# Shaping a minibinder against an Erysipelothrix excalibur domain protein

A tryptophan sits on a strand at one end of this site, offering a broad aromatic surface among polar neighbors. It belongs to an excalibur calcium-binding domain-containing protein from Erysipelothrix, possibly represented here by only one domain.

Target: MHTEEKVVLNETPFENIEETDDSLLESESYQKQVGKIGIDETRKQLVYRDDSLYKESIISKKNLQPKTDAIWVKGTKPIPLTPTIQATLAVESVNQAFAKTEVKSEYYKNCTELRKVYPSSVGSDHAAYRLPLDRDRDGWACEAKGN

Starting binder: SERRRSEEVNRRVAEFIEARNERMEAAQQRMYRRMRKAGGKNAKEALRRIQRMMQRMYNGQQRVVVVRRS

Computed backbone of the complex, before any changes:
Amino acid sequence: MHTEEKVVLNETPFENIEETDDSLLESESYQKQVGKIGIDETRKQLVYRDDSLYKESIISKKNLQPKTDAIWVKGTKPIPLTPTIQATLAVESVNQAFAKTEVKSEYYKNCTELRKVYPSSVGSDHAAYRLPLDRDRDGWACEAKGN
Amino acid sequence: SERRRSEEVNRRVAEFIEARNERMEAAQQRMYRRMRKAGGKNAKEALRRIQRMMQRMYNGQQRVVVVRRS
């Protein structure tokens, strides 16, 4: 008869909360609070009799990290500008639908587009990484399957 | 000793938590950078979409950190 101890961690997602602040311009928007997943620890004792699991019991449960929601503060202060500047912003809003292709980010719609720039996949710390591109959730997006 | 082994398990768990926090913070910074560029109503929709992606990545995940025999 022998025993084993097993440590299990359970993760809980956090939410992203948007707050508004009319004393801030939109360009002054900021992250007020960093989100952290909740993490609970469960320690179990496994007792084996002749190589067969005989008993499994919980030794302890502990909250190691409480969930903390992320908070984004969006500035909503109107721009105190001349009428010419306001007209420019109105035109820019309309043109934003046409200029979405001008976004200088590492956003790729799918793995076909991502592979045109990064043929060997990207890791989860890469600017182009998105969870939908990492189907097996191993931290590597758009892994080559021989293509 | 038992105390030494328990301290090693605790250290491994703490390392796991730190790595998760660092990855999650980096992902949030990328998300907020994209939200600033998108602006307005599109930023709100992008936020909800990214939130759901992050929740799916971490929702319900279990990890066995250490198995110890006696």
């Amino acid at each position: 008869m022998h025993t084993e101890e097993k440590v299990v961690l359970n993760e809980t997602p956090f939410e992203n909360i948007e707050e508004t602040d009319d004393s801030l311009l939109e360009s002054e928007s900021y992250q007020k609070q960093v989100g952290k997943i909740g993490i609970d620890e469960t320690r179990k004792q496994l007792v084996y009799r002749d190589d067969s699991l005989y008993k499994e019991s919980i030794i302890s449960k502990k909250n190691l990290q409480p969930k903390t929601d992320a908070i984004w503060v969006k500035g909503t202060k109107p721009i105190p500008l001349t009428p010419t500047i306001q007209a420019t912003l109105a035109v820019e809003s309309v043109n934003q639908a046409f200029a979405k292709t001008e976004v200088k980010s590492e956003y790729y719609k799918n793995c076909t587009e991502l592979r045109k720039v990064y043929p060997s996949s990207v890791g989860s710390d890469h600017a182009a990484y998105r969870l939908p591109l990492d189907r097996d959730r191993d931290g590597w997006a758009c892994e080559a399957k021989g293509n | 000793s038992e105390r030494r082994r328990s301290e090693e398990v605790n250290r491994r768990v703490a390392e796991f938590i730190e790595a998760r926090n660092e990855r999650m913070e980096a992902a949030q910074q990328r998300m907020y950078r994209r939200m600033r560029k998108a602006g307005g109503k599109n930023a709100k929709e992008a936020l909800r979409r990214i939130q759901r992606m992050m929740q799916r990545m971490y929702n319900g995940q279990q990890r066995v950190v250490v198995v110890r025999r006696s």

The 70-residue binder lays two helices across the site and pairs a short strand with a target strand. Nothing here is measured in a lab: every structure and outcome is computed. Each variant is built on, and compared with, the best design so far, called the working design.

## E25D/L47M/Q51D

E25D/L47M/Q51D is predicted to make the binder tighter than the start. The pose shifts, and Asp25 in the first helix trades packing on target Val34 for a salt bridge with target Lys36. In the second helix, the longer Met47 reaches beyond target Asn16 to Glu18 and Trp72. Asp51 keeps a hydrogen bond to target Asn16 but loses the glutamine's backbone bonds. The credit cannot be divided, and all three changes carry forward.

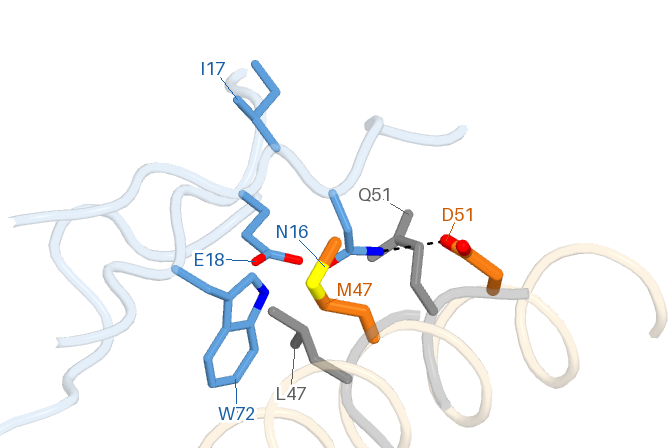
L47M and Q51D near target Asn16, Ile17, Glu18 and Trp72, with the old binder overlaid on the new pose, old side chains gray, new ones orange and target residues blue. Dashes in these pictures mark polar contacts in a single prediction; the description keeps to bonds found in a majority of the models.

## F16N/I50E

Here is the call for F16N/I50E: predicted binding is down. Phe16 in the first helix packs against target Leu9 and Glu11, and Ile50 in the second against target Phe14 and Trp72. Their polar replacements only graze the target, and the pose moves. Lost hydrophobic cover is a plausible cause, and neither change stays.

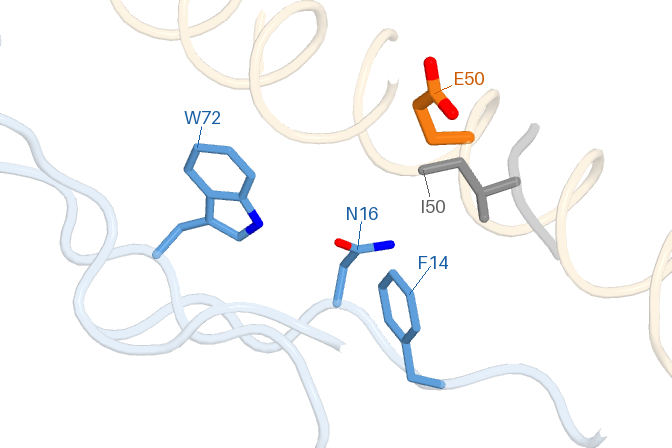
I50E with target Phe14, Asn16 and Trp72.

## R20Q/R63Y

The short version for R20Q/R63Y: likely no change in predicted binding. Gln20 in the first helix replaces a salt bridge to target Glu11 with a hydrogen bond. Tyr63, just before the binder's strand, keeps the backbone bond to target Leu9 and adds packing there. The effects may be small or may cancel, and the working design stands.

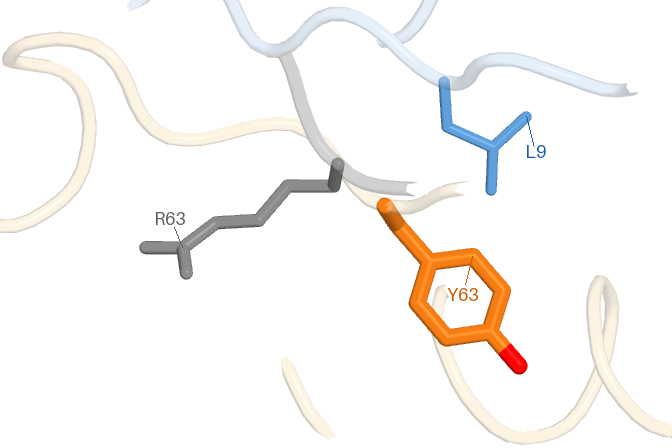
R63Y beside target Leu9, old binder overlaid on the new pose.

## Y32R/Y58T

If Y32R/Y58T goes ahead, the working design is expected to be outperformed as a binder. Arg32 in the first helix gives up target Tyr30 but still packs on Gln31 and Trp72, and now hydrogen-bonds to Gln31. Arginine's long stem and polar tip may suit this mixed surface. The smaller Thr58 in the second helix retains target Glu11 and Ile37 while losing Pro13. Both changes are kept.

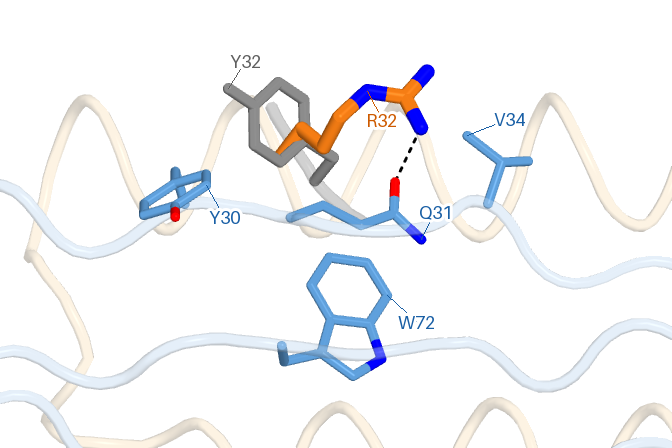
Y32R among target Tyr30, Gln31, Val34 and Trp72.

## M24E/R32M

M24E/R32M likely loosens modelled binding relative to the working design. Glu24 in the first helix still touches target Phe14 and Ile37, but puts a charge against nonpolar side chains. Met32 spreads its packing to target Ser29 and Tyr30 yet loses the hydrogen bond to Gln31. The pose also shifts. Either change could be responsible, and both are dropped.

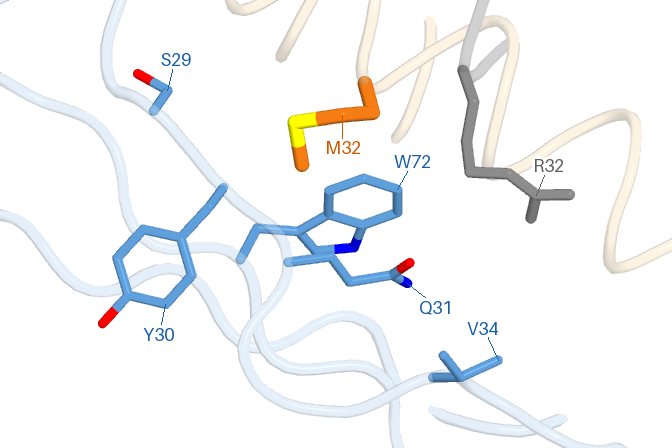
R32M among target Ser29, Tyr30, Gln31, Val34 and Trp72.

## M47I/M57A

The prediction for M47I/M57A is that binding goes down. The shorter, branched Ile47 holds target Asn16 and Trp72 but no longer reaches Glu18. In the same helix, Ala57 loses methionine's faint contact with target Ile37. Binder Glu45 also comes near target Asp125, a possible repulsion. The working design keeps both methionines.

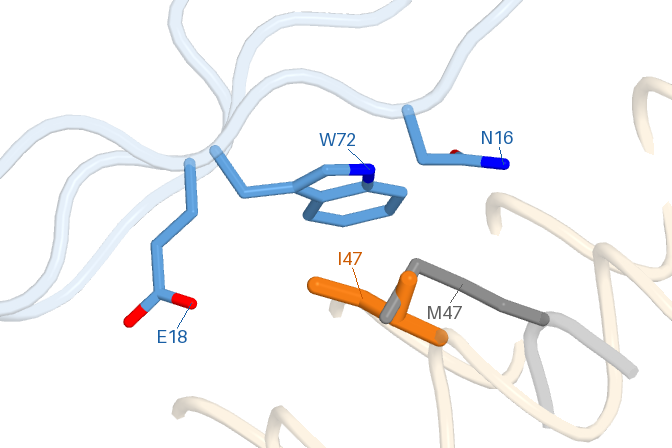
M47I with target Asn16, Glu18 and Trp72.

## V13P/F16Y/I17R/K37L

In short, V13P/F16Y/I17R/K37L is predicted to bind worse. All four changes lie in the first helix. Pro13 weakens the packing on target Leu9 and may distort the helix, while Arg17 brings a charge to target Ile39 and loses Leu64. These seem likelier causes than Tyr16, which adds a hydrogen bond to target Glu11, or Leu37, which has no lasting contact. None is retained.

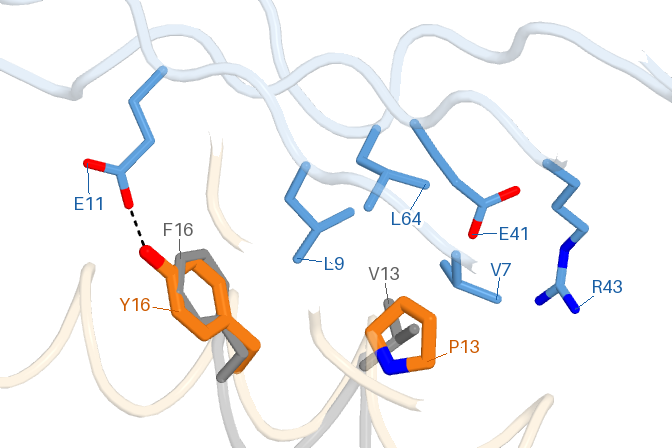
V13P and F16Y near target Val7, Leu9, Glu11, Glu41, Arg43 and Leu64, old binder overlaid on the new pose.

## A38M/V65I

With A38M/V65I, the binder is predicted to outdo the working design. On the binder's strand, Val65 packs on target Lys6, whereas Ile65 makes a backbone hydrogen bond with target Val7. Neighboring Leu9 and Asn10 of the target gain contacts too, suggesting better seated strands. Position 38, late in the first helix, has no steady contact before or after, so its share is unclear. Both changes carry forward.

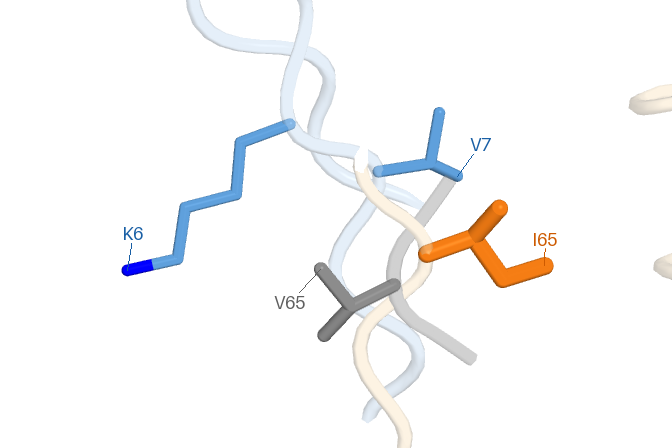
V65I beside target Lys6 and Val7.

## R20Y/M54W/T58L

R20Y/M54W/T58L is expected to make a much looser binder. Tyr20 forfeits the salt bridge to target Glu11, Trp54 in the second helix loses target Phe14, and Leu58 leaves Glu11 to brush Pro13. The earlier glutamine variant gives up the same salt bridge without a net cost, so bulk or the lack of any polar bond from position 20 is a better guess. The set is discarded.

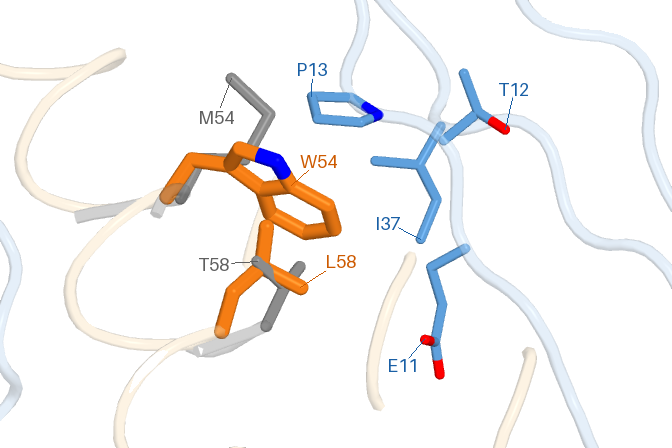
M54W and T58L near target Glu11, Thr12, Pro13 and Ile37, old binder overlaid on the new pose.

## M47I/R69K

Here is the call for M47I/R69K: computed binding is flat. Ile47 again loses target Glu18. Near the binder's C-terminus, Lys69 preserves arginine's salt bridge with target Glu5 and backbone bond with Thr3. This hints that M57A contributes to the earlier drop, although the background and partner change differ. The working design stays as it is.

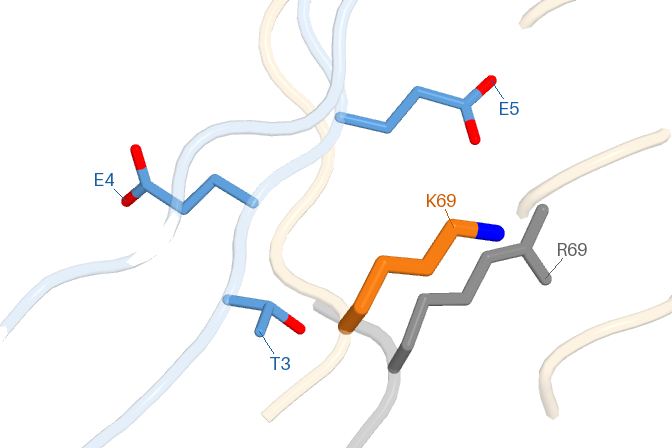
R69K with target Thr3, Glu4 and Glu5.

## S6E/A43V/R63L/V66T

The short version for S6E/A43V/R63L/V66T: better predicted binding. Glu6, early in the first helix, gains a salt bridge with target Arg43 despite lying near target Glu5. Val43 in the second helix lightly touches the target around Trp72. Leu63 keeps the backbone bond and packing at target Leu9, a natural partner for a nonpolar side chain. Strand residue Thr66 packs on target Lys6 as well as Glu4. No change is isolated, and all four are kept.

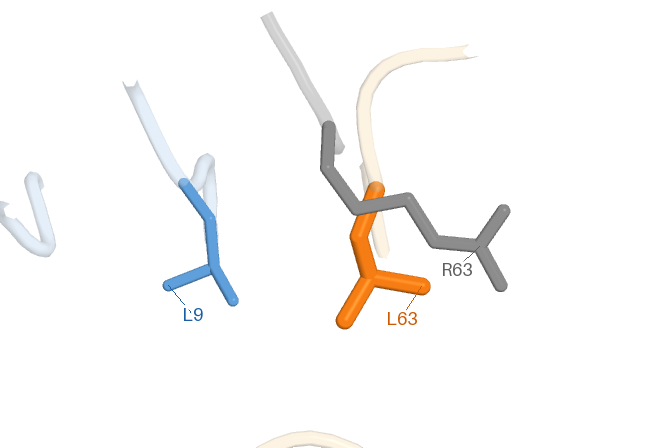
R63L beside target Leu9, old binder overlaid on the new pose.

## R30H/R49G

If R30H/R49G goes ahead, it is expected to match the working design's binding. Position 30 in the first helix has no steady target contact with either residue. Gly49 in the second removes arginine's packing on target Trp140, which suggests that this contact is dispensable. Neither change is adopted.

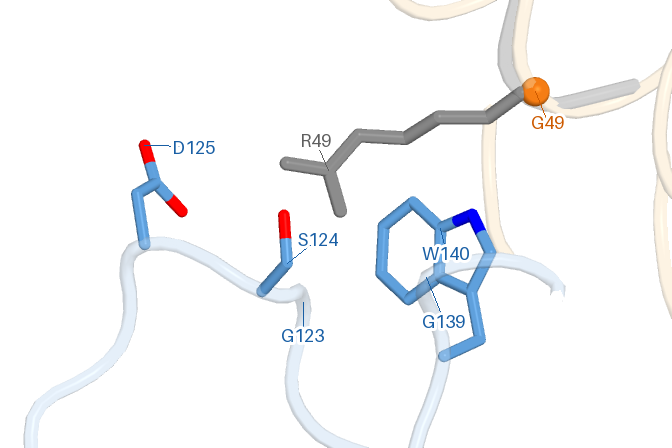
R49G near target Gly123, Ser124, Asp125, Gly139 and Trp140.

## D25P/K41Y

D25P/K41Y is predicted to weaken binding. Pro25 loses the salt bridge with target Lys36 and places a helix breaker in the middle of the first helix. Tyr41, at the start of the second, swaps a faint contact with target Glu26 for packing on Trp140. That new contact apparently does not compensate, and the pair is dropped.

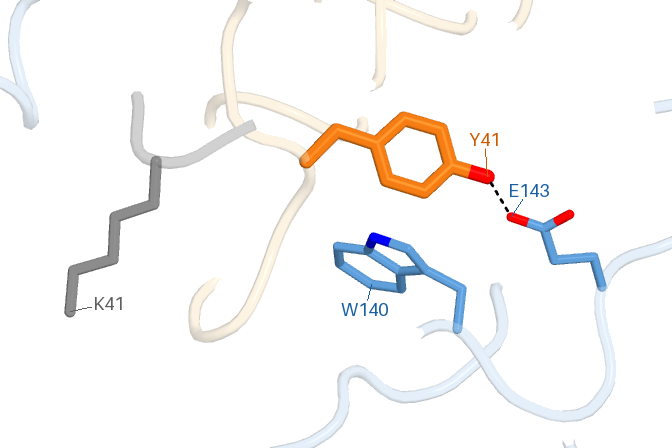
K41Y near target Trp140 and Glu143, old binder overlaid on the new pose.

## V9H/R20Y/M24R/V43Y

The prediction for V9H/R20Y/M24R/V43Y is that binding falls sharply. No reliable binding arrangement emerges, so new contacts cannot explain the result. In the working design, Val9 packs on target Val7, Arg20 pairs with target Glu11, Met24 covers target Phe14 and Ile37, and Val43 lies near target Trp72. Added bulk or polarity could upset any of these, and the variant is set aside.

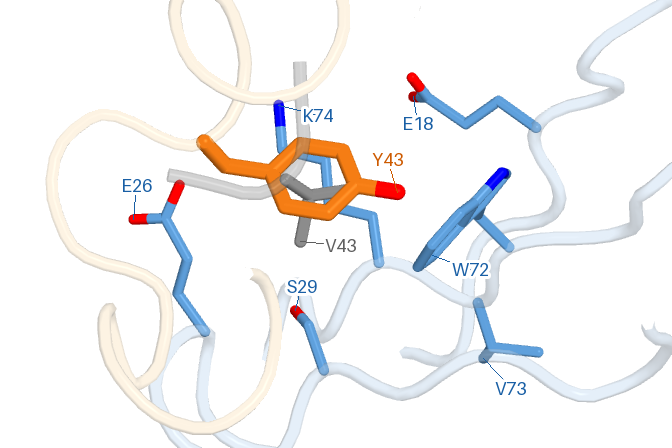
V43Y with target Glu18, Glu26, Ser29, Trp72, Val73 and Lys74.

## D25K/Q28R/D51L

In short, D25K/Q28R/D51L is expected to bind far worse. Lys25 reverses the charge that pairs with target Lys36 and loses contact. Arg28, a turn along the helix, packs on target Val34 in place of glutamine's hydrogen bonds to target Gln31 and the Gly35 backbone. Leu51 touches target Asn16 but cannot hydrogen-bond through its side chain. The pose shifts, plausibly because these polar anchors go together, and nothing is kept.

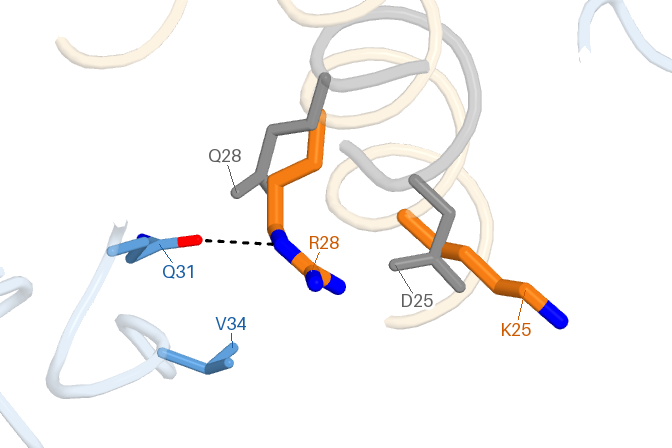
Q28R and D25K near target Gln31 and Val34, old binder overlaid on the new pose.

## F16R/K41R

With F16R/K41R, the working design is expected to be equaled as a binder. Arg16 still packs on target Leu9 and adds a salt bridge with Glu11. Compared with the earlier asparagine, this suggests that reach matters more here than an aromatic ring. Arg41 makes a backbone hydrogen bond to target Glu26. Neither change carries forward.

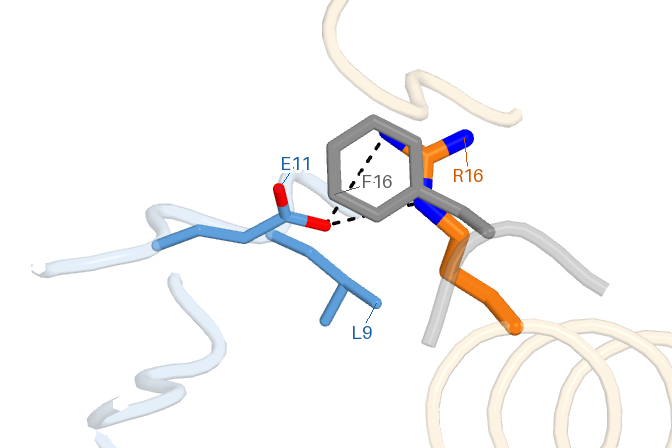
F16R with target Leu9 and Glu11.

## K41R/R49K/R56E/T58V

K41R/R49K/R56E/T58V is predicted to make the binder neither tighter nor looser. Along the second helix, Arg41 again bonds to target Glu26, Lys49 leaves target Trp140 for a salt bridge with Glu143, and Glu56 loses a faint contact with target Asp136. Val58, similar in size to threonine, keeps target Glu11 and adds Pro13. The working design is unchanged.

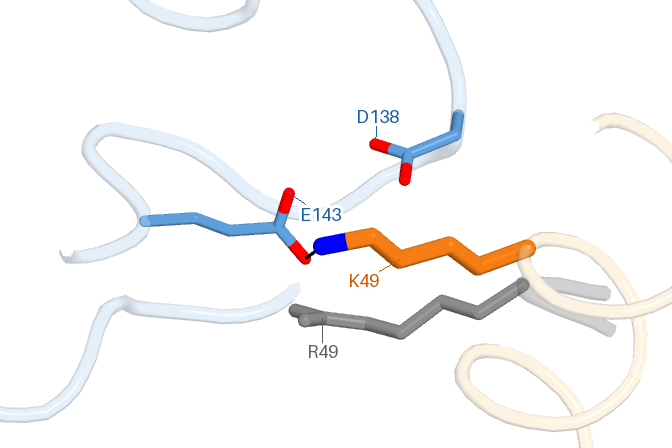
R49K near target Asp138 and Glu143, old binder overlaid on the new pose.

## The resulting design

The best design combines E25D/L47M/Q51D, Y32R/Y58T, A38M/V65I and S6E/A43V/R63L/V66T. It is predicted to bind far better than the start, with a confidently modelled interface.

Final binder: SERRREEEVNRRVAEFIEARNERMDAAQQRMRRRMRKMGGKNVKEAMRRIDRMMQRMTNGQQLVITVRRS

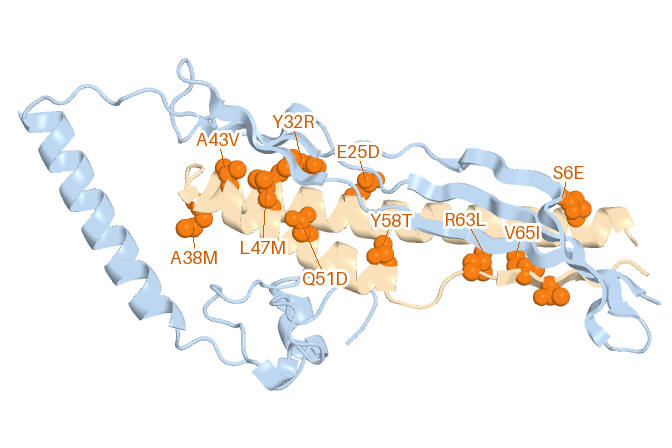
The whole final complex, with the target pale blue, the binder pale orange and side chains that differ from the start as orange spheres.

## What this target wants

Because the changes come in groups, individual preferences are inferences. The predictions favor backbone pairing of binder positions 63 to 69 with the target strand from Thr3 to Leu9, with Leu63, Ile65 and Thr66 in the best design. They favor nonpolar side chains at binder positions 13, 17, 24, 50 and 54 over target Leu9, Ile39, Leu64, Phe14 and Ile37. Position 16 needs enough reach to cover target Leu9, and methionine or isoleucine at 47 can cover target Trp72.

The favored polar partners are binder Asp25 for target Lys36, Gln28 and Arg32 for target Gln31, Asp51 for target Asn16, Glu6 for target Arg43, and arginine or glutamine at 20 for target Glu11. Small, branched residues suit position 58, while contacts around target Trp140 appear optional.

The predictions argue against prolines within the first helix, charges on the hydrophobic patches, reversing the charge at 25, and bulky replacements such as Tyr20 and Trp54.